# Substitutions in a nanobody against Plancto ver chp

The target is Plancto ver chp, a verruc/plancto-restricted protein from Akkermansiaceae.

Target sequence, possibly a single domain: MEFANCFEDGVELACRKDPRFKADAYDFLRKAMDVATERYACSRSNKHLSAEELYIGCCAHALEEYGPLAKLVLQSWGVRSSEDVGCLVYNLIEVGIFGKQKGDSQDEFAGLPSMEKILDEPYCPEEQDGCRAQG

Starting nanobody, numbered sequentially: EVQLVESGGGLVQAGGSLRLFCAASGFTVSTADIAWLRQAPGKRREWVALIYTDGDTDYADSVKDRFTISRDNAKNTVSLQMNSLKPEDTAIYFCARKRGWLFLLWGQGTQVTVSS

In silico complex, binder last:
Amino acid sequence: MEFANCFEDGVELACRKDPRFKADAYDFLRKAMDVATERYACSRSNKHLSAEELYIGCCAHALEEYGPLAKLVLQSWGVRSSEDVGCLVYNLIEVGIFGKQKGDSQDEFAGLPSMEKILDEPYCPEEQDGCRAQG
Amino acid sequence: EVQLVESGGGLVQAGGSLRLFCAASGFTVSTADIAWLRQAPGKRREWVALIYTDGDTDYADSVKDRFTISRDNAKNTVSLQMNSLKPEDTAIYFCARKRGWLFLLWGQGTQVTVSS
């Protein structure tokens, strides 16, 4: 496959080459990246997130979208770990939708905080958890 | 209408030089990261060089010290000077607009053929 001209075509190619991950995982990754860029990179000229920034952004976005079900939803798409997020990223690089910078490598997604711990730890029944902390 | 158009490709002997141009319309090149990528026959597309909005540059190891990416804001173009060309540099070369990890826009490409 020469290259993809749009995100949807790239996701189709990635899913064919690596059936571990559903298209939903790639759609999620793109949305999470956009949100993380606004949070972590809005004030800088280089919008390229580090592996850790992108990974933590994915976890935060999953919690925002799915709450206590975030882990199960990601697992249903094949995503169980930071290494799996790295696989999504590098699958998109392979089909030409993503591009890395100098010094990036897939192993930067190894050794990051446990996805399971991040997604399980902040279970809170109240919508205004920060407001309750004030009293 | 937002476009990137590559030019300057052609046939060159090994050891020779060639300069590629990427003309942007519909946006200002200094406001975007611009990359050169290439795709050889039967191979996947690979990035070659990148110029950031602040003017800093990055290169793939395979072309480092031989290729130079630069930007001409007055002409709204990015160029790729390719020196000491090898047959393995034979490929279709594309310029692309990049934001973070994501490539947003590609040109149609220009063929570079390096004969031995």

All structures and binding changes described here were predicted computationally rather than measured.

## Tyr52Trp

Tyr52Trp, in the binder's CDR2, scored far below the starting design. The tyrosine had hydrogen-bonded to target Gln101, whereas the mutant could not be docked reliably. The larger indole may have been hard to accommodate.

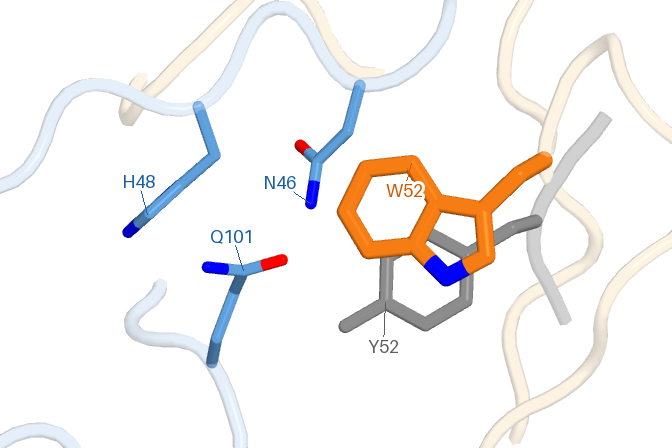
Tyr52Trp near target Asn46, His48 and Gln101, with the old side chain gray, the new one orange and target residues blue. Dashes in these pictures mark polar contacts in a single prediction; only those that persist from model to model count as bonds in the text.

## Phe103His

Phe103His, in CDR3, was predicted to impair binding severely. Phenylalanine had lain against target Phe98 and Gly99, with a main-chain hydrogen bond to Ile97. Histidine gave no dependable complex, perhaps because its smaller, polar ring suited this surface poorly.

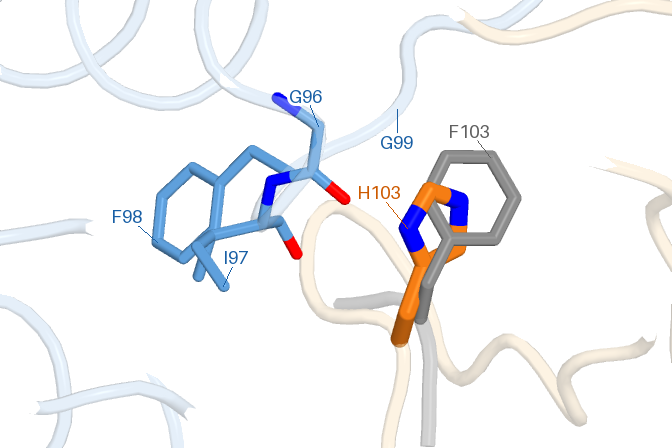
Phe103His beside target Ile97, Phe98 and Gly99.

## Thr53Ser/Gly100Asn/Trp101Phe/Leu102Gly

The predicted effect of Thr53Ser/Gly100Asn/Trp101Phe/Leu102Gly was strongly negative, and the binding mode became uncertain. Binder Thr53 had only grazed the target, but Gly100 had bonded through its backbone to target His48, and Trp101 and Leu102 had covered target Met33 and Phe98. Lost hydrophobic packing was a plausible cause, although no single substitution could be blamed.

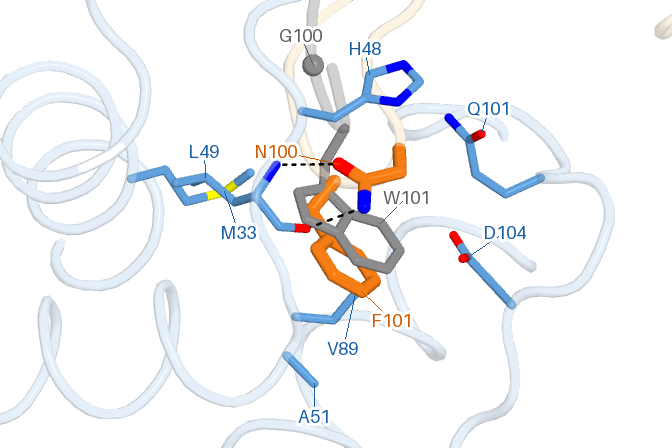
Trp101Phe and Gly100Asn near target Met33, His48, Leu49 and Val89.

## Trp101Tyr

Trp101Tyr was expected to reduce affinity. The tryptophan had nestled among target Met33, His48, Leu54, Val89, Ile93, Phe98, Lys100 and Asp104, hydrogen-bonding to the backbones of Leu49 and Gly99. Tyrosine yielded no reliable structure, suggesting that a smaller aromatic ring could not replace the indole in this largely hydrophobic pocket.

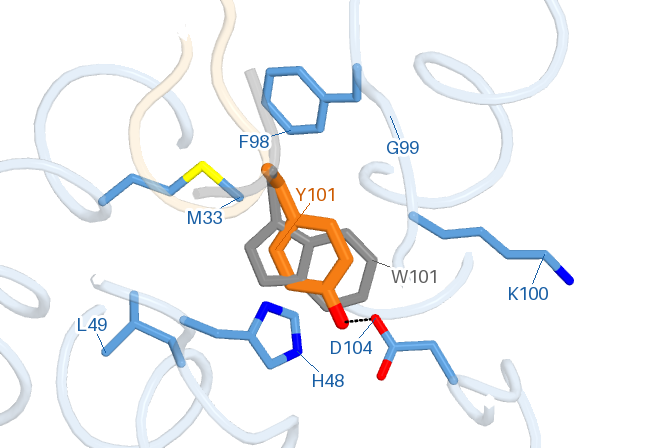
Trp101Tyr among target Met33, His48, Leu49 and Phe98.

## Leu102Glu

Leu102Glu was predicted to improve binding and became the working design. Leucine had rested against target Arg30, Met33 and Phe98. Glutamate gave up Met33 but kept Phe98 and formed a salt bridge with Arg30, so charge pairing apparently outweighed the lost packing. Binder Arg45 also gained a hydrogen bond to target Asn5.

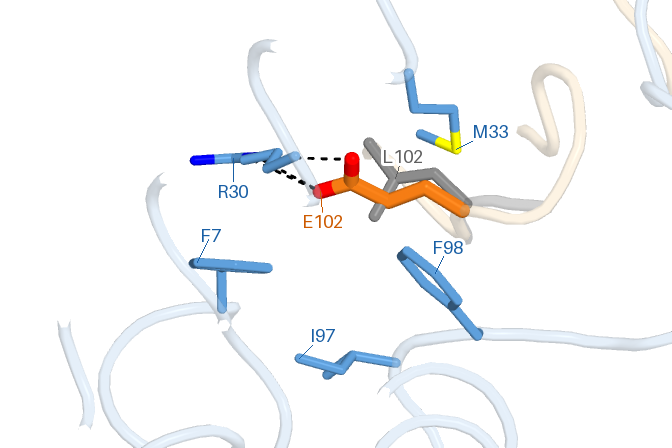
Leu102Glu beside target Arg30, Met33 and Phe98.

## Gly100Gln/Trp101Thr/Glu102Tyr/Phe103Leu

Gly100Gln/Trp101Thr/Glu102Tyr/Phe103Leu scored far below the working design and had no trustworthy placement on the target. It removed the pocket-filling indole, the charge facing target Arg30 and the ring against target Phe98 all at once, so their separate costs were unknown.

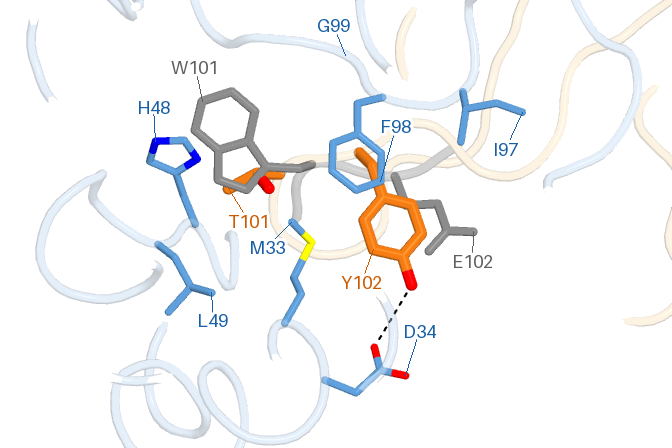
Trp101Thr and Glu102Tyr near target Met33, His48 and Phe98.

## Tyr52Ser/Thr53Asn/Gly100Gln/Glu102Phe

Tyr52Ser/Thr53Asn/Gly100Gln/Glu102Phe was predicted to be highly deleterious, again without a well-defined complex. Binder Tyr52 had packed against target Gln101, and Glu102 had paired with target Arg30. Phenylalanine cannot form that salt bridge, which may have contributed to the decline.

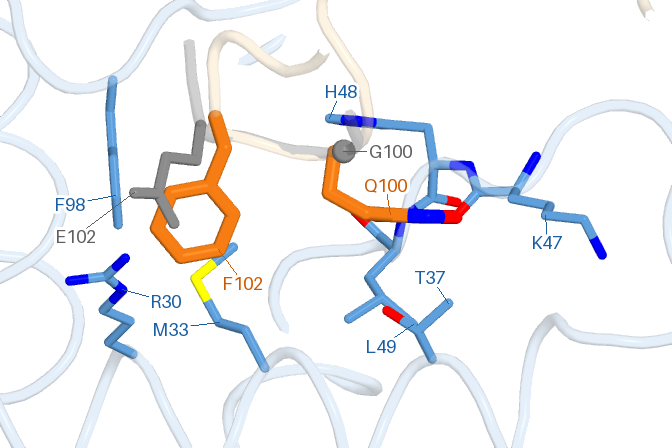
Glu102Phe and Gly100Gln near target Arg30, Met33, Thr37 and His48.

## Trp101Gln

Trp101Gln had a negative predicted effect. Glutamine preserved the hydrogen bonds to the backbones of target Leu49 and Gly99 and added one to His48, but no longer reached Leu54, Val89 or Ile93. Binder Gly100 lost its bond to target His48, and binder Arg99 approached the like-charged target Arg30. Polar contacts seemed a poor substitute for filling the pocket.

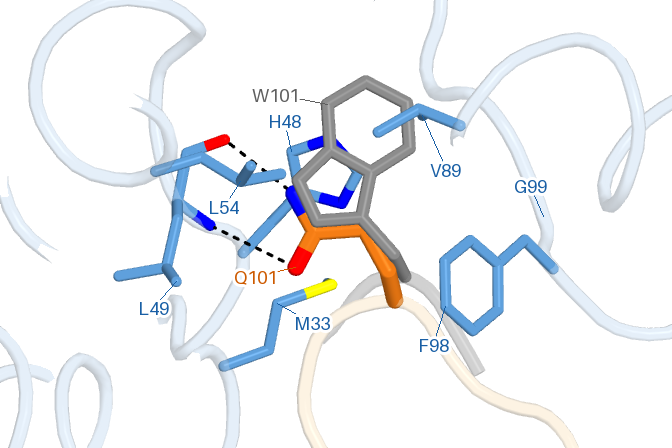
Trp101Gln among target Met33, His48, Leu54 and Val89.

## Asp58Gly

Asp58Gly, in CDR2, was predicted to impair binding. Aspartate had touched target Lys102, while glycine made no persistent contact. Binder Asp61 formed a salt bridge with that lysine, but binder Arg45, Lys98 and Gly100 each lost an interaction, suggesting a wider shift of the interface.

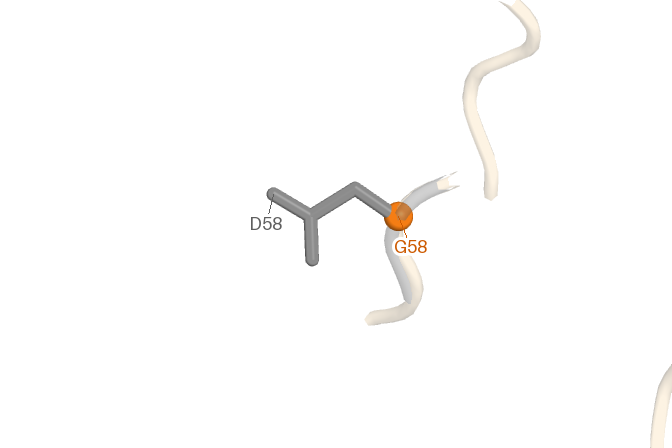
Asp58Gly, with the old binder superimposed on the new pose and no target residue close enough to draw.

## Phe103Tyr

Phe103Tyr was expected to enhance affinity and was carried forward. Tyrosine kept the packing against target Phe98 and Gly99 and the main-chain bond to Ile97. In the framework, binder Arg44 regained a salt bridge with target Glu94 that the starting design had also made. The added hydroxyl had no evident partner, so local contacts did not explain the gain.

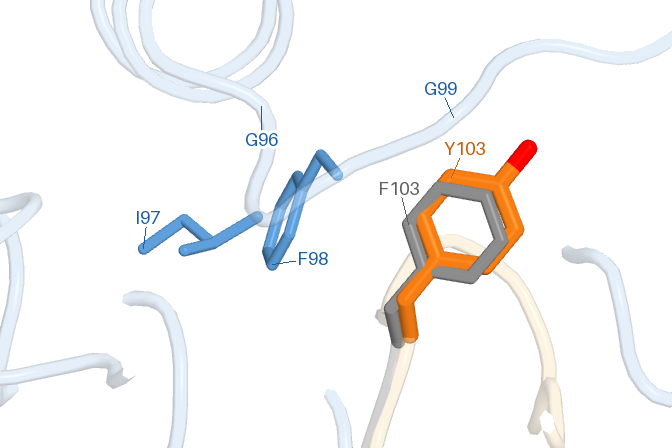
Phe103Tyr beside target Ile97, Phe98 and Gly99.

## Asp54Ser

Asp54Ser, in CDR2, was predicted to be roughly neutral and was not retained. Serine lost the aspartate's hydrogen bond and packing with target Ser45, implying that these contributed little.

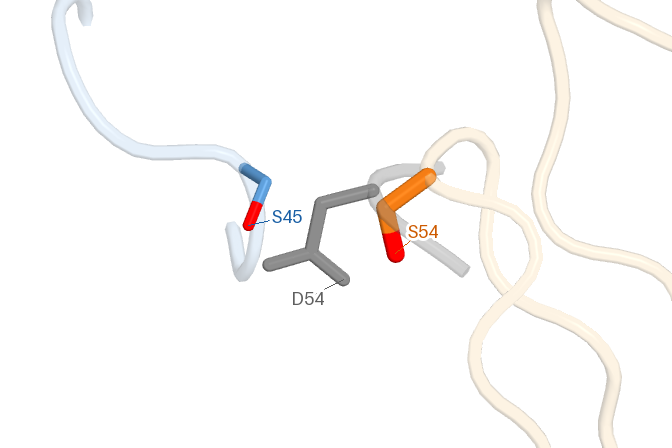
Asp54Ser near target Ser45.

## Thr31Ser/Asp58Glu/Arg99Asp/Gly100Ser

Thr31Ser/Asp58Glu/Arg99Asp/Gly100Ser scored below the working design. Binder position 31 stayed clear of the target, while Glu58 gained a hydrogen bond to the backbone of target Lys102, and Ser100 to those of target Lys47 and Leu49. However, Arg99Asp removed a salt bridge with target Glu38, and binder Lys98 lost its bond to target Gly99. These losses may have outweighed the gains.

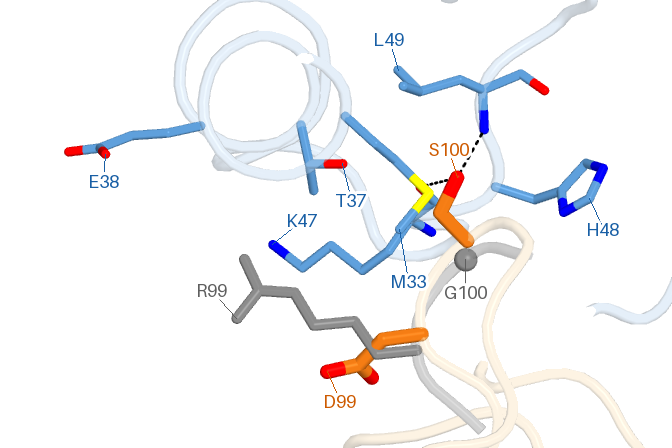
Gly100Ser and Arg99Asp near target Glu38, Lys47, His48 and Leu49.

## Tyr103His

Tyr103His was expected to reduce affinity sharply. As before, histidine here left the complex unresolved, reinforcing the inference that target Phe98 and Gly99 preferred a larger, less polar ring.

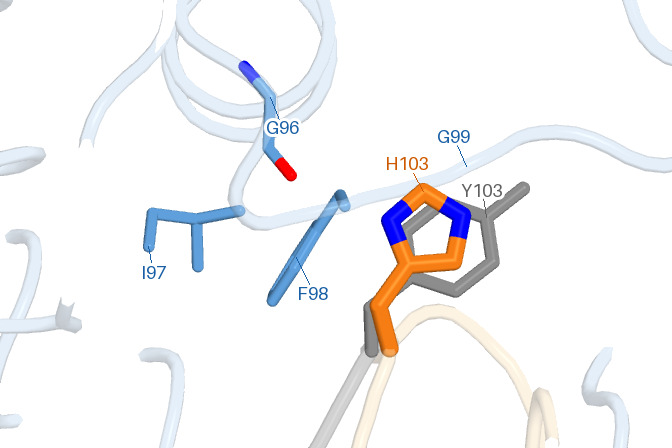
Tyr103His beside target Ile97, Phe98 and Gly99.

## Gly100Leu

The predicted effect of Gly100Leu was strongly negative. Leucine packed against target Met33 and Thr37, but the backbone bond to target His48 disappeared, as did binder Lys98's bond to the same histidine. Nonpolar bulk apparently displaced hydrogen bonds without supplying replacements.

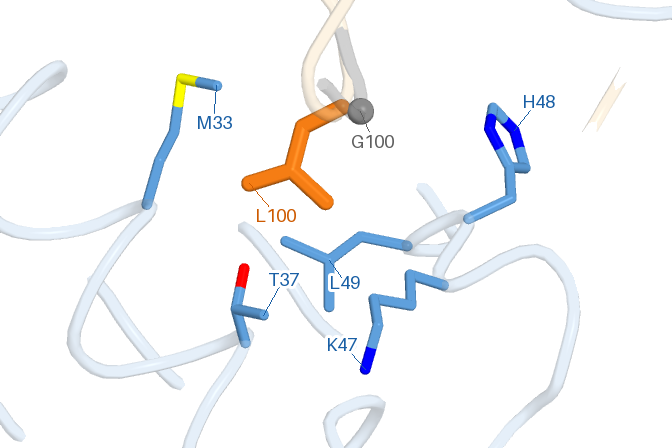
Gly100Leu near target Met33, Thr37 and His48.

## Leu50Ser/Tyr52Ser/Asp54Ser/Gly100Gln

Leu50Ser/Tyr52Ser/Asp54Ser/Gly100Gln scored above the working design and replaced it. The CDR2 serines largely gave up contact with target Gln101 and Ser45. Binder Gln100 traded glycine's bond to target His48 for packing against Met33, His48 and Leu49, plus hydrogen bonds to Thr37 and the backbones of Lys47 and Leu49. Binder Lys98 also released target His48, while binder Asp58 formed a salt bridge, and Tyr59 a backbone hydrogen bond, with target Lys102.

Credit could not be assigned to one substitution. Gly100Gln had also appeared in low-scoring mutants, but those lacked Glu102 and carried other changes.

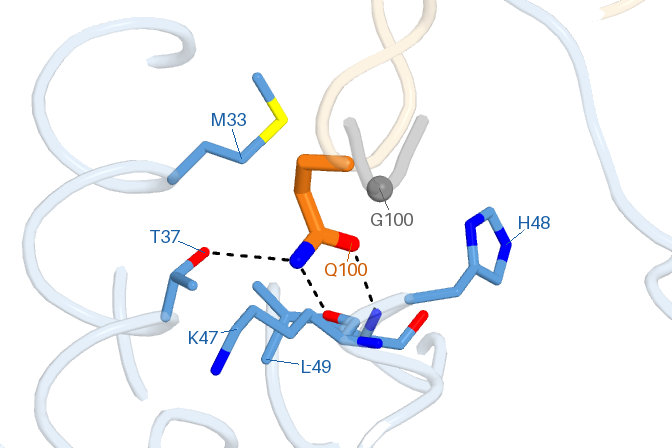
Gly100Gln among target Met33, Thr37, Lys47, His48 and Leu49.

## Gln100Ala

Gln100Ala was predicted to be deleterious. Alanine still touched target Met33 and Leu49 and restored the backbone bond to His48, but could not make the amide's hydrogen bonds. Binder Trp47, Asp58 and Tyr59 also lost interactions with target Lys102. This comparison supported a contribution from glutamine itself, probably because it offered both reach and polarity.

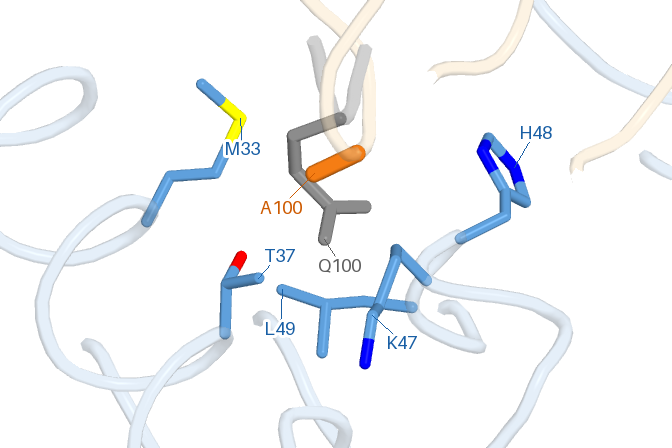
Gln100Ala near target Met33, Thr37, Lys47 and Leu49.

## Leu104Ile

Leu104Ile, in CDR3, was predicted to be beneficial and was kept. Leucine had only brushed target Arg30, and isoleucine made no lasting contact, so the interface offered no direct explanation.

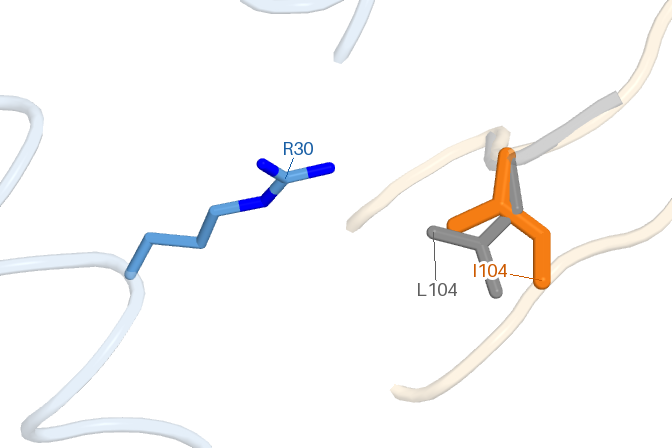
Leu104Ile near target Arg30.

## The final design

The best design combined Leu50Ser/Tyr52Ser/Asp54Ser/Gly100Gln/Leu102Glu/Phe103Tyr/Leu104Ile. It scored far above the starting nanobody, with a confidently predicted interface.

Final sequence: EVQLVESGGGLVQAGGSLRLFCAASGFTVSTADIAWLRQAPGKRREWVASISTSGDTDYADSVKDRFTISRDNAKNTVSLQMNSLKPEDTAIYFCARKRQWEYILWGQGTQVTVSS

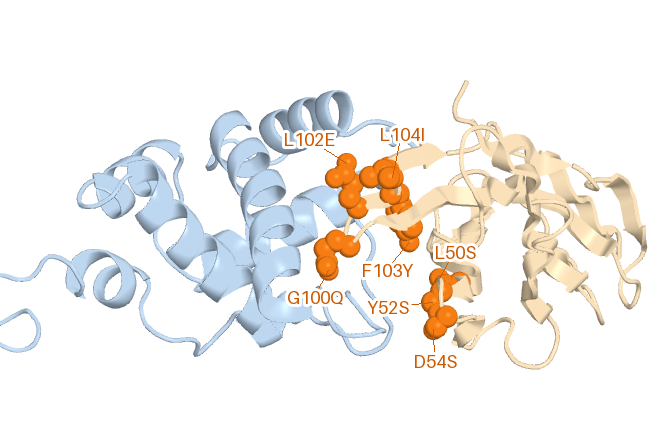
The final complex, with the target pale blue, the binder pale orange and side chains that differ from the start as orange spheres.

## What the predictions favored

Binder positions 100 to 103 carried the core of the interface. The predictions favored glutamine at 100 to hydrogen-bond with target Thr37 and the nearby backbone, and tryptophan at 101 to fill the pocket lined by target Met33, Leu54, Val89, Ile93 and Phe98. They preferred glutamate at 102, opposite target Arg30, and a six-membered aromatic ring at 103, ideally tyrosine, against target Phe98 and Gly99.

Around this core, binder Asp58 and Asp61 paired with target Lys102, and framework Arg44 and Arg45 engaged target Glu94 and Asn5. Serines at binder positions 50, 52 and 54 were favored as a group alongside Gln100, and isoleucine at 104 for reasons that remained unclear.

The predictions disfavored smaller side chains at binder position 101, histidine at 103, leucine or alanine at 100, tryptophan at 52 and glycine at 58.